User: How does a nanobody grip a surface where exposed leucines and a phenylalanine lie beside a cluster of acidic side chains? My target is a Peptidase M41 domain-containing protein from Rhizobiaceae.

Target: MSESTTFDIAKSEAISDVALHEAAHALAALGHGIGVLYVNRSEVGLQSPDDLLERGRHHGAIATAYAITALAGHAAAPPTGLSKSDELLLEHAFFLGSWSDPHDELRRAFSVLAEDFVHSHRKEIEHLAGILDQRRSLKGAEIAEIFRRCGGDD

Starting nanobody: QVQLQESGGGLVQAGGSLRLSCTTSGFTLSDYSMSWFRQAPGEEREFVGEISRDGSKTRYADSVKGRFTISRDNAKNTFYLQMNSLKTEDTAVYYCARFGRIILSRYGSSPFDPWGQGTQVTVSS

Backbone model:
């Protein structure tokens, strides 16, 4: 199906903050090697860190990926804030990374990385968010296929 | 089928101790981090503590640090919450939870799945 119809809308102004929030979670996860099971305007389902550990990924790299992912929604759509589940995932990432340093400094550092990711991938995040606003849910395979077609360099 | 069952709750006086158990089945316990949560009436579930899959690391909410200890016995498919120096504020239903499939929800869903049924702890003054 062609995506280039005359019905295609000015995406940035029509795109809801909640869709930007969830799209950012999904893209940050995918961009850091975390599987995305599904995404919709209310939530995103992600691969477990235990699955990644079983595949031999280093616990510090996994922790960093989940920390950035947990903060990406807020970074993309600040009015939406951090959900309780985002906070819990971020705290689990600190635990998984075995970091004993003050969490405030680590949180600030990961917030900067999440903001940088969102800035660097703004167009992809907005594109996915626009799709989420028009559709109720996407599965991980659909997300990967969409980004292959859009960029070819994902 | 993945199952979690808490036990060991009851009535205890302030300053007392209680030990909760969480018996697991349907998965290899040693592959997962496990957590305790609690919920007082009219409140949201509150994180209590977490133990790493090999038991080498633990973390606790500030409200329980120094009083509660999480441990696990992977051979018995069980993990534990030892609660000492109990306060009336510790009164709640206590749940064990596996850190499983991650669900980030705008409406406050926990990234934990599954959860146990809960066991009541009541601390009297």

Reply: It has to cover the greasy patches while leaving charged groups with water or a partner. Every structure and outcome here is computed, and none is measured. Numbering runs sequentially along each chain, not by an antibody scheme.

User: Binder Ser30, in CDR1, has no lasting target contact. How does Ser30Arg affect the bound state?

Reply: The predicted bound state is essentially unaltered, so the parent stays. The arginine finds no steady partner either.

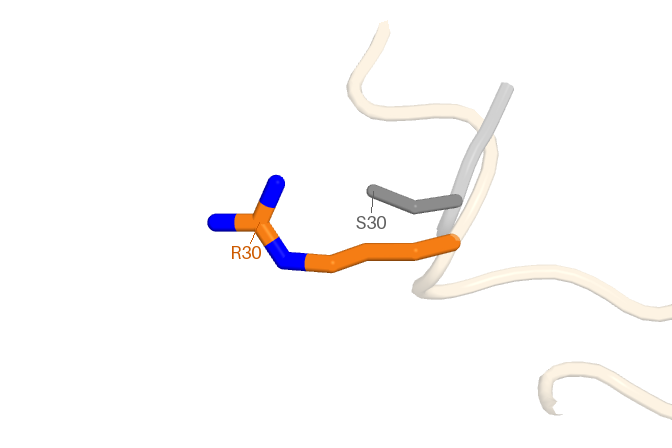
Ser30Arg is shown with the old side chain gray and the new one orange; target residues, otherwise blue, are too distant to appear. Throughout, dashed lines are the polar contacts of just the one model drawn; a bond that most other predictions lack is treated as absent in the text.

User: Binder Tyr32, also in CDR1, grazes target Asp50. Does Tyr32Lys strengthen binding?

Reply: Yes, predicted binding strengthens, and this mutant becomes the parent. Lys32 rests against target Asp50 and forms a salt bridge with Glu54, so its charge probably suits this acidic helix.

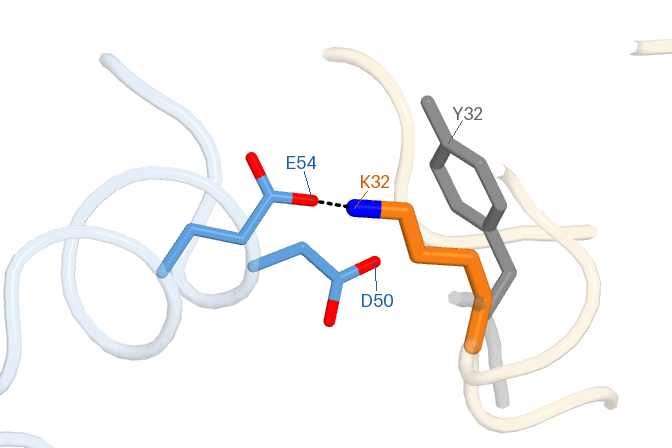
Tyr32Lys is shown with target Asp50 and Glu54.

User: Binder Leu104, in CDR3, pairs backbones with target Val44 and nestles among His25, Leu46, Ser85 and Leu89. Does Leu104Tyr improve binding?

Reply: No, predicted binding is worse, so leucine stays. Tyrosine keeps those contacts, reaches target Thr69, Ala70 and Asp86, and hydrogen-bonds to the Ala70 backbone. The pocket may fit leucine better than a bulky polar ring, despite the added contacts.

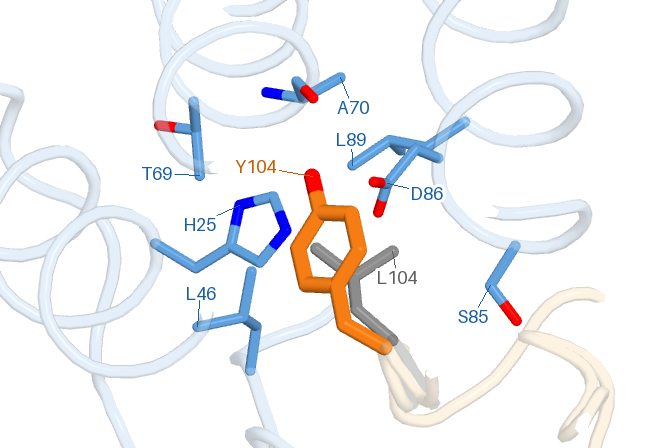
Leu104Tyr is shown among target His25, Leu46, Thr69, Ala70, Ser85, Asp86 and Leu89.

User: Binder Arg98, in CDR3, brushes target Asp50. What does Arg98Lys do to the bound state?

Reply: Its modelled stability hardly changes, and arginine is kept. Lysine makes no persistent target contact, but it preserves the charge, and there seems little to lose.

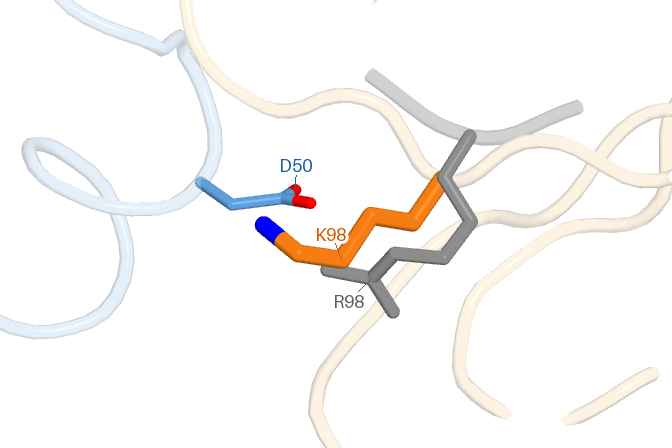
Arg98Lys is shown with target Asp50.

User: Binder Phe99, in CDR3, leans on target His92, and its backbone hydrogen-bonds to Ser48. Does Phe99Pro strengthen binding?

Reply: Yes, computed binding is stronger, and proline is carried forward. It keeps the bond to target Ser48 and lies against Pro49 instead of His92. Its ring restricts the backbone, which may favor the loop's bound shape.

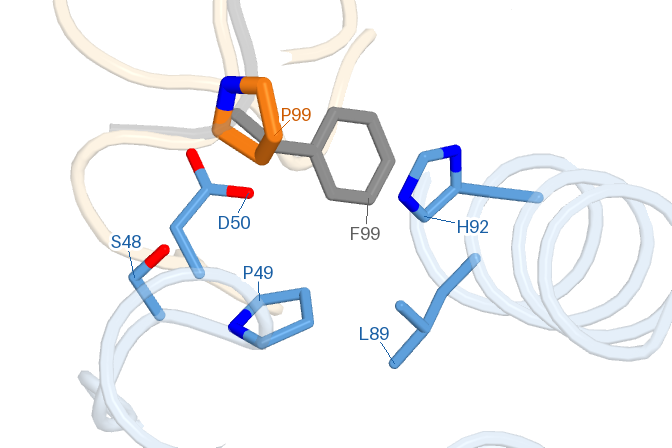
Phe99Pro is shown with target Ser48, Pro49, Asp50, Leu89 and His92.

User: Binder Lys57, in CDR2, lies against target Phe95. Does Lys57Val improve binding?

Reply: No, it makes predicted binding far worse, so lysine stays. Valine still touches target Phe95, but binder framework residues Phe37 and Phe47 both lose target Leu88. A short, branched side chain may change how the nanobody sits along this helix.

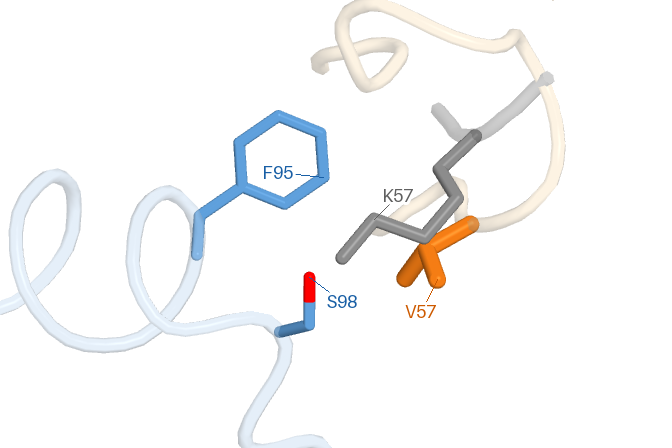
Lys57Val is shown with target Phe95 and Ser98.

User: Binder Lys32 engages target Asp50 and Glu54, while CDR3 Tyr107 contacts target Ser42. How do Lys32Tyr and Tyr107Phe together affect the bound state?

Reply: It is strongly destabilised in the prediction, and neither is kept. Tyr32 touches target Asp50 without the Glu54 salt bridge, Phe107 only skims target Ser42, and binder Phe37 loses target Leu88. The earlier gain from lysine suggests that removing its charge contributes, though Phe107's share is unknown.

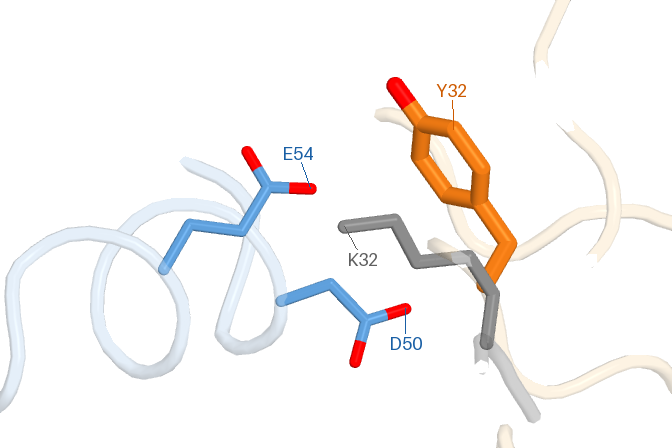
Lys32Tyr is shown with target Asp50 and Glu54.

User: Binder Ser30 still lacks a partner, and CDR3 Gly108 grazes target Lys84 and Ser85. Does Ser30Arg with Gly108Ser strengthen binding?

Reply: Yes, binding is predicted to strengthen, and both enter the parent. Their own contacts are unchanged, while binder Ser33 gains a hydrogen bond to target Asp50 and binder Arg106 loses its packing against target Ser42. Ser30Arg alone is neutral in the starting design, which points to Ser108 or the combination, but the contacts give no clear explanation.

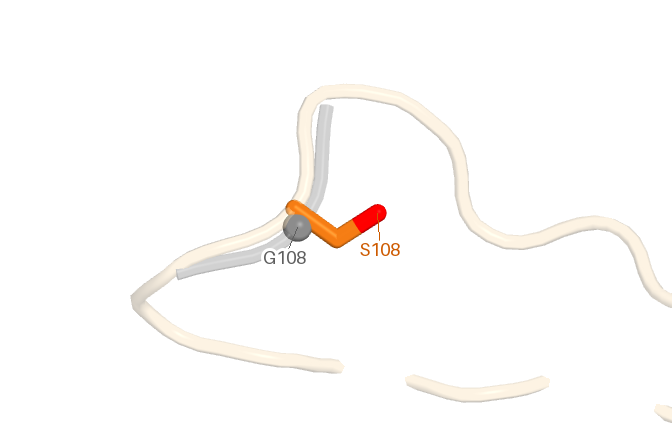
Gly108Ser is shown with no target residue near enough to draw.

User: Binder Ser33, in CDR1, now hydrogen-bonds to target Asp50 through both backbone and side chain. Does Ser33Arg improve binding?

Reply: No, modelled binding is much worse, so serine stays. A salt bridge to target Asp50 replaces those bonds, while binder Phe37 and Glu44 lose target Leu88 and Lys84, respectively. Arginine is probably too large here, however suitable its charge.

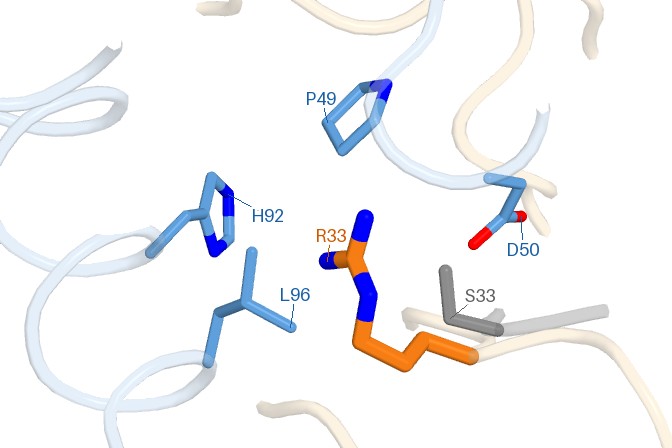
Ser33Arg is shown with target Pro49, Asp50, His92 and Leu96.

User: Binder Lys57 now hydrogen-bonds to target Ser98 and the Phe95 backbone, and binder Leu104 contacts target His25, Val44, Ser85 and Leu89. What is the impact of Lys57Ala with Leu104Val?

Reply: The predicted bound state is destabilised, and the parent stands. Ala57 touches target Phe95 but loses the hydrogen bonds. Val104 keeps target His25 and the Val44 backbone pairing and meets Asp86, but gives up Ser85 and Leu89. Lost reach at either position could be responsible.

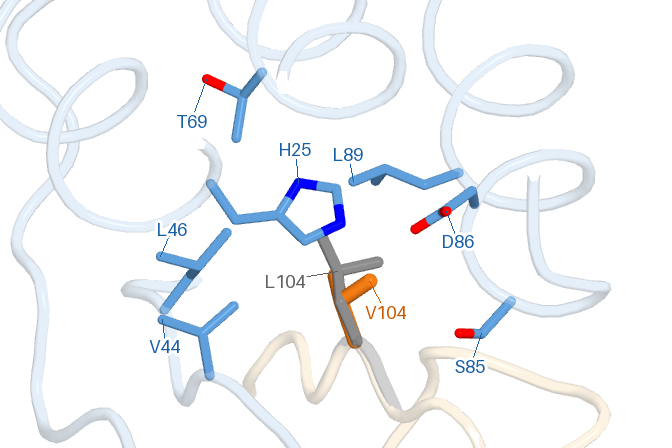
Leu104Val is shown with target residues including His25, Val44, Ser85, Asp86 and Leu89.

User: Binder Phe112, in CDR3, rests on target His92. Does Phe112Leu strengthen binding?

Reply: No, expected binding is far weaker, so phenylalanine remains. Leucine makes no steady target contact, and binder Glu44 and Pro99 lose target Lys84 and Pro49, respectively. The aromatic ring likely supplies a reach and flat face that leucine lacks.

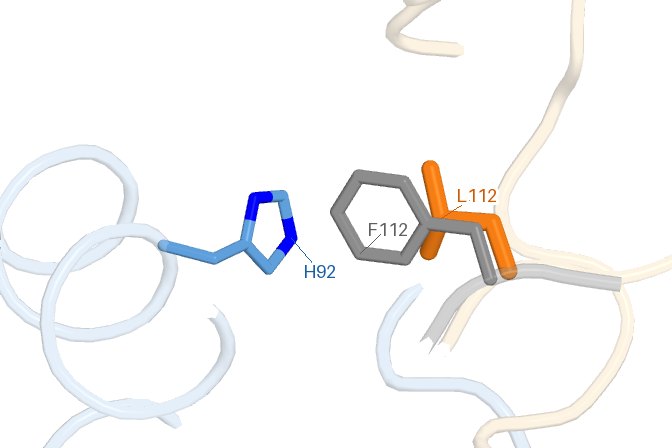
Phe112Leu is shown with target His92.

User: In CDR2, Arg53 touches target Leu53, and Lys57 holds target Phe95 and Ser98. Does Arg53Tyr with Lys57Gln improve binding?

Reply: No, the pair is predicted to be roughly neutral, and the parent is unchanged. Tyr53 keeps target Leu53 and adds His59 and Leu96. Gln57 retains contact with target Phe95 and the Ser98 bond, but loses the bond to the Phe95 backbone. Both may be tolerated, or a gain may offset a loss.

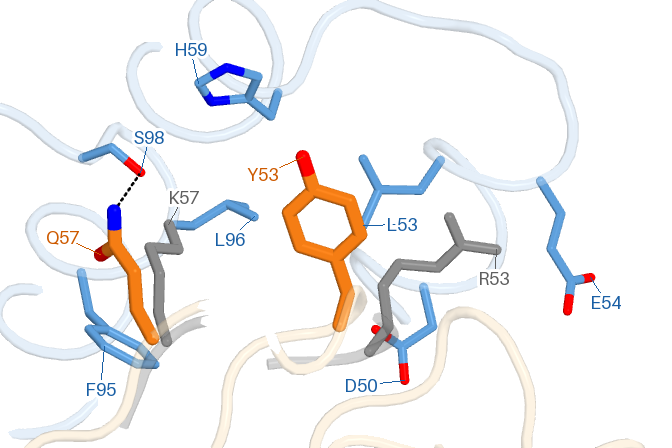
Arg53Tyr and Lys57Gln are shown with target residues including Leu53, His59, Phe95, Leu96 and Ser98.

User: Binder Ser33 bonds to target Asp50, and CDR2 Arg59 lies against target Glu91 and Phe95. How would you characterise Ser33Asn with Arg59Ser?

Reply: The computed bound state is greatly destabilised, so both are dropped. Asn33 only brushes target Asp50, Phe95 and Leu96, and Ser59 keeps target Phe95 but loses Glu91. Binder Arg53 also leaves target Leu53. This fits a need for serine at position 33, though the effects cannot be separated.

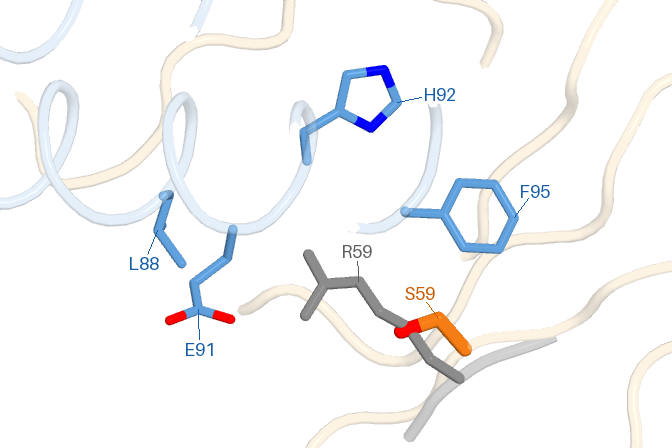
Arg59Ser is shown with target Leu88, Glu91, His92 and Phe95.

User: Binder Arg53 contacts target Leu53, and CDR3 Arg101 contacts target Leu37. Does Arg53Trp with Arg101Thr strengthen binding?

Reply: No, predicted binding gets much weaker, and both arginines stay. Trp53 trades target Leu53 for His59 and Leu96, bonding to the latter's backbone, while Thr101 merely grazes target Leu37 and Leu46. Binder Ser33 and Lys57 each lose a hydrogen bond, suggesting a shifted fit that either substitution could cause.

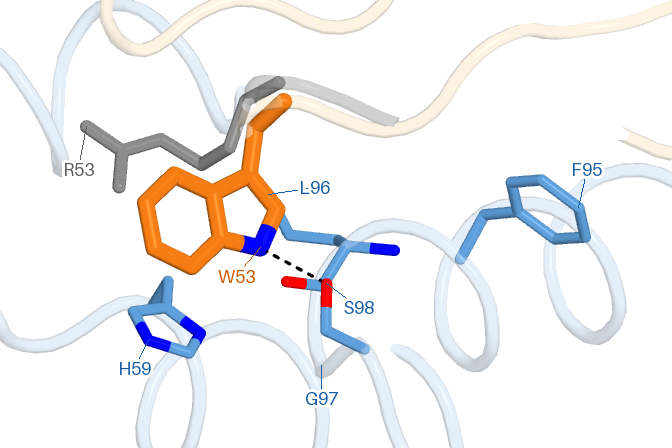
Arg53Trp is shown with target His59, Phe95, Leu96, Gly97 and Ser98, with the parent overlaid on the mutant's pose.

User: Binder Gly100, in CDR3, lightly touches target Ser48. Does Gly100Asp improve binding?

Reply: Yes, modelled binding improves, and aspartate is kept. It too only skims target Ser48, but binder Arg30 now forms a salt bridge with target Glu54, binder Lys32 switches to target Asp51, and binder Arg53 reaches target Asp50. Binder Arg98 loses a salt bridge to Asp50, and binder Pro99 loses target Pro49. The benefit looks indirect, perhaps arising from a less flexible loop.

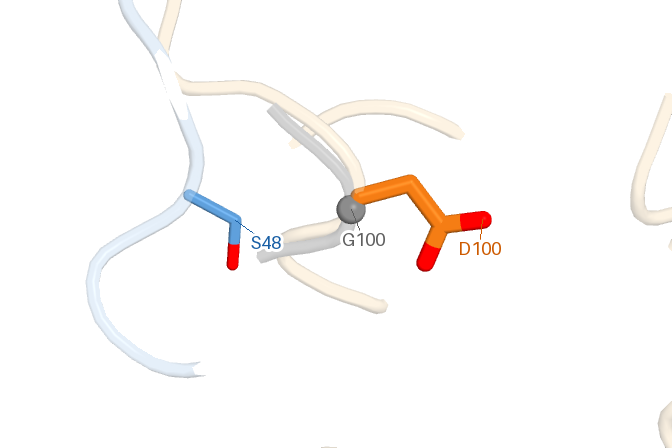
Gly100Asp is shown with target Ser48.

User: Which design comes out best, and what does this target want?

Reply: The best carries Ser30Arg, Tyr32Lys, Phe99Pro, Gly100Asp and Gly108Ser. It is predicted to bind far better than the start, with a confidently modelled interface.

Final nanobody: QVQLQESGGGLVQAGGSLRLSCTTSGFTLRDKSMSWFRQAPGEEREFVGEISRDGSKTRYADSVKGRFTISRDNAKNTFYLQMNSLKTEDTAVYYCARPDRIILSRYSSSPFDPWGQGTQVTVSS

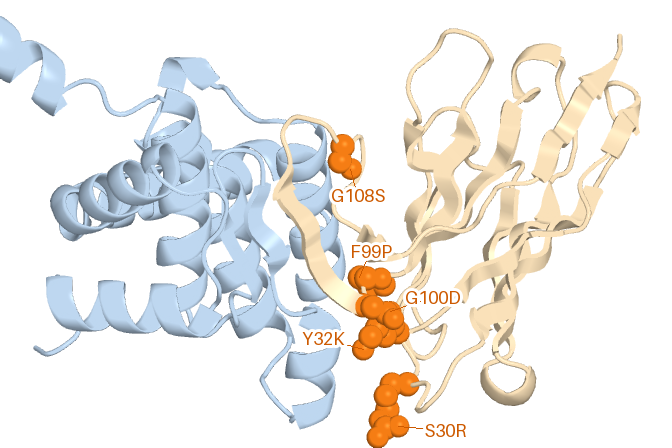
The final complex is shown with the target pale blue, the binder pale orange and the substituted side chains as orange spheres.

The predictions favor positive side chains at binder positions 32 and, less certainly, 30, facing the target's acidic helix, with a small serine at 33 bonding to target Asp50. In CDR3, they favor proline at 99 and aspartate at 100, while Ile102, Leu104 and Arg106 pair backbones with target Leu46, Val44 and Ser42. Leucine is the preferred pocket filler among those tried at 104.

Along the helix bearing target Leu88, His92 and Phe95, they favor an aromatic ring at binder position 112, a long polar side chain at 57, and framework Phe37 and Phe47 against Leu88. They disfavor bulk at binder position 33, tyrosine at 104, valine at 57 and leucine at 112. An added salt bridge or extra packing does not ensure better predicted binding, especially when contacts elsewhere slip.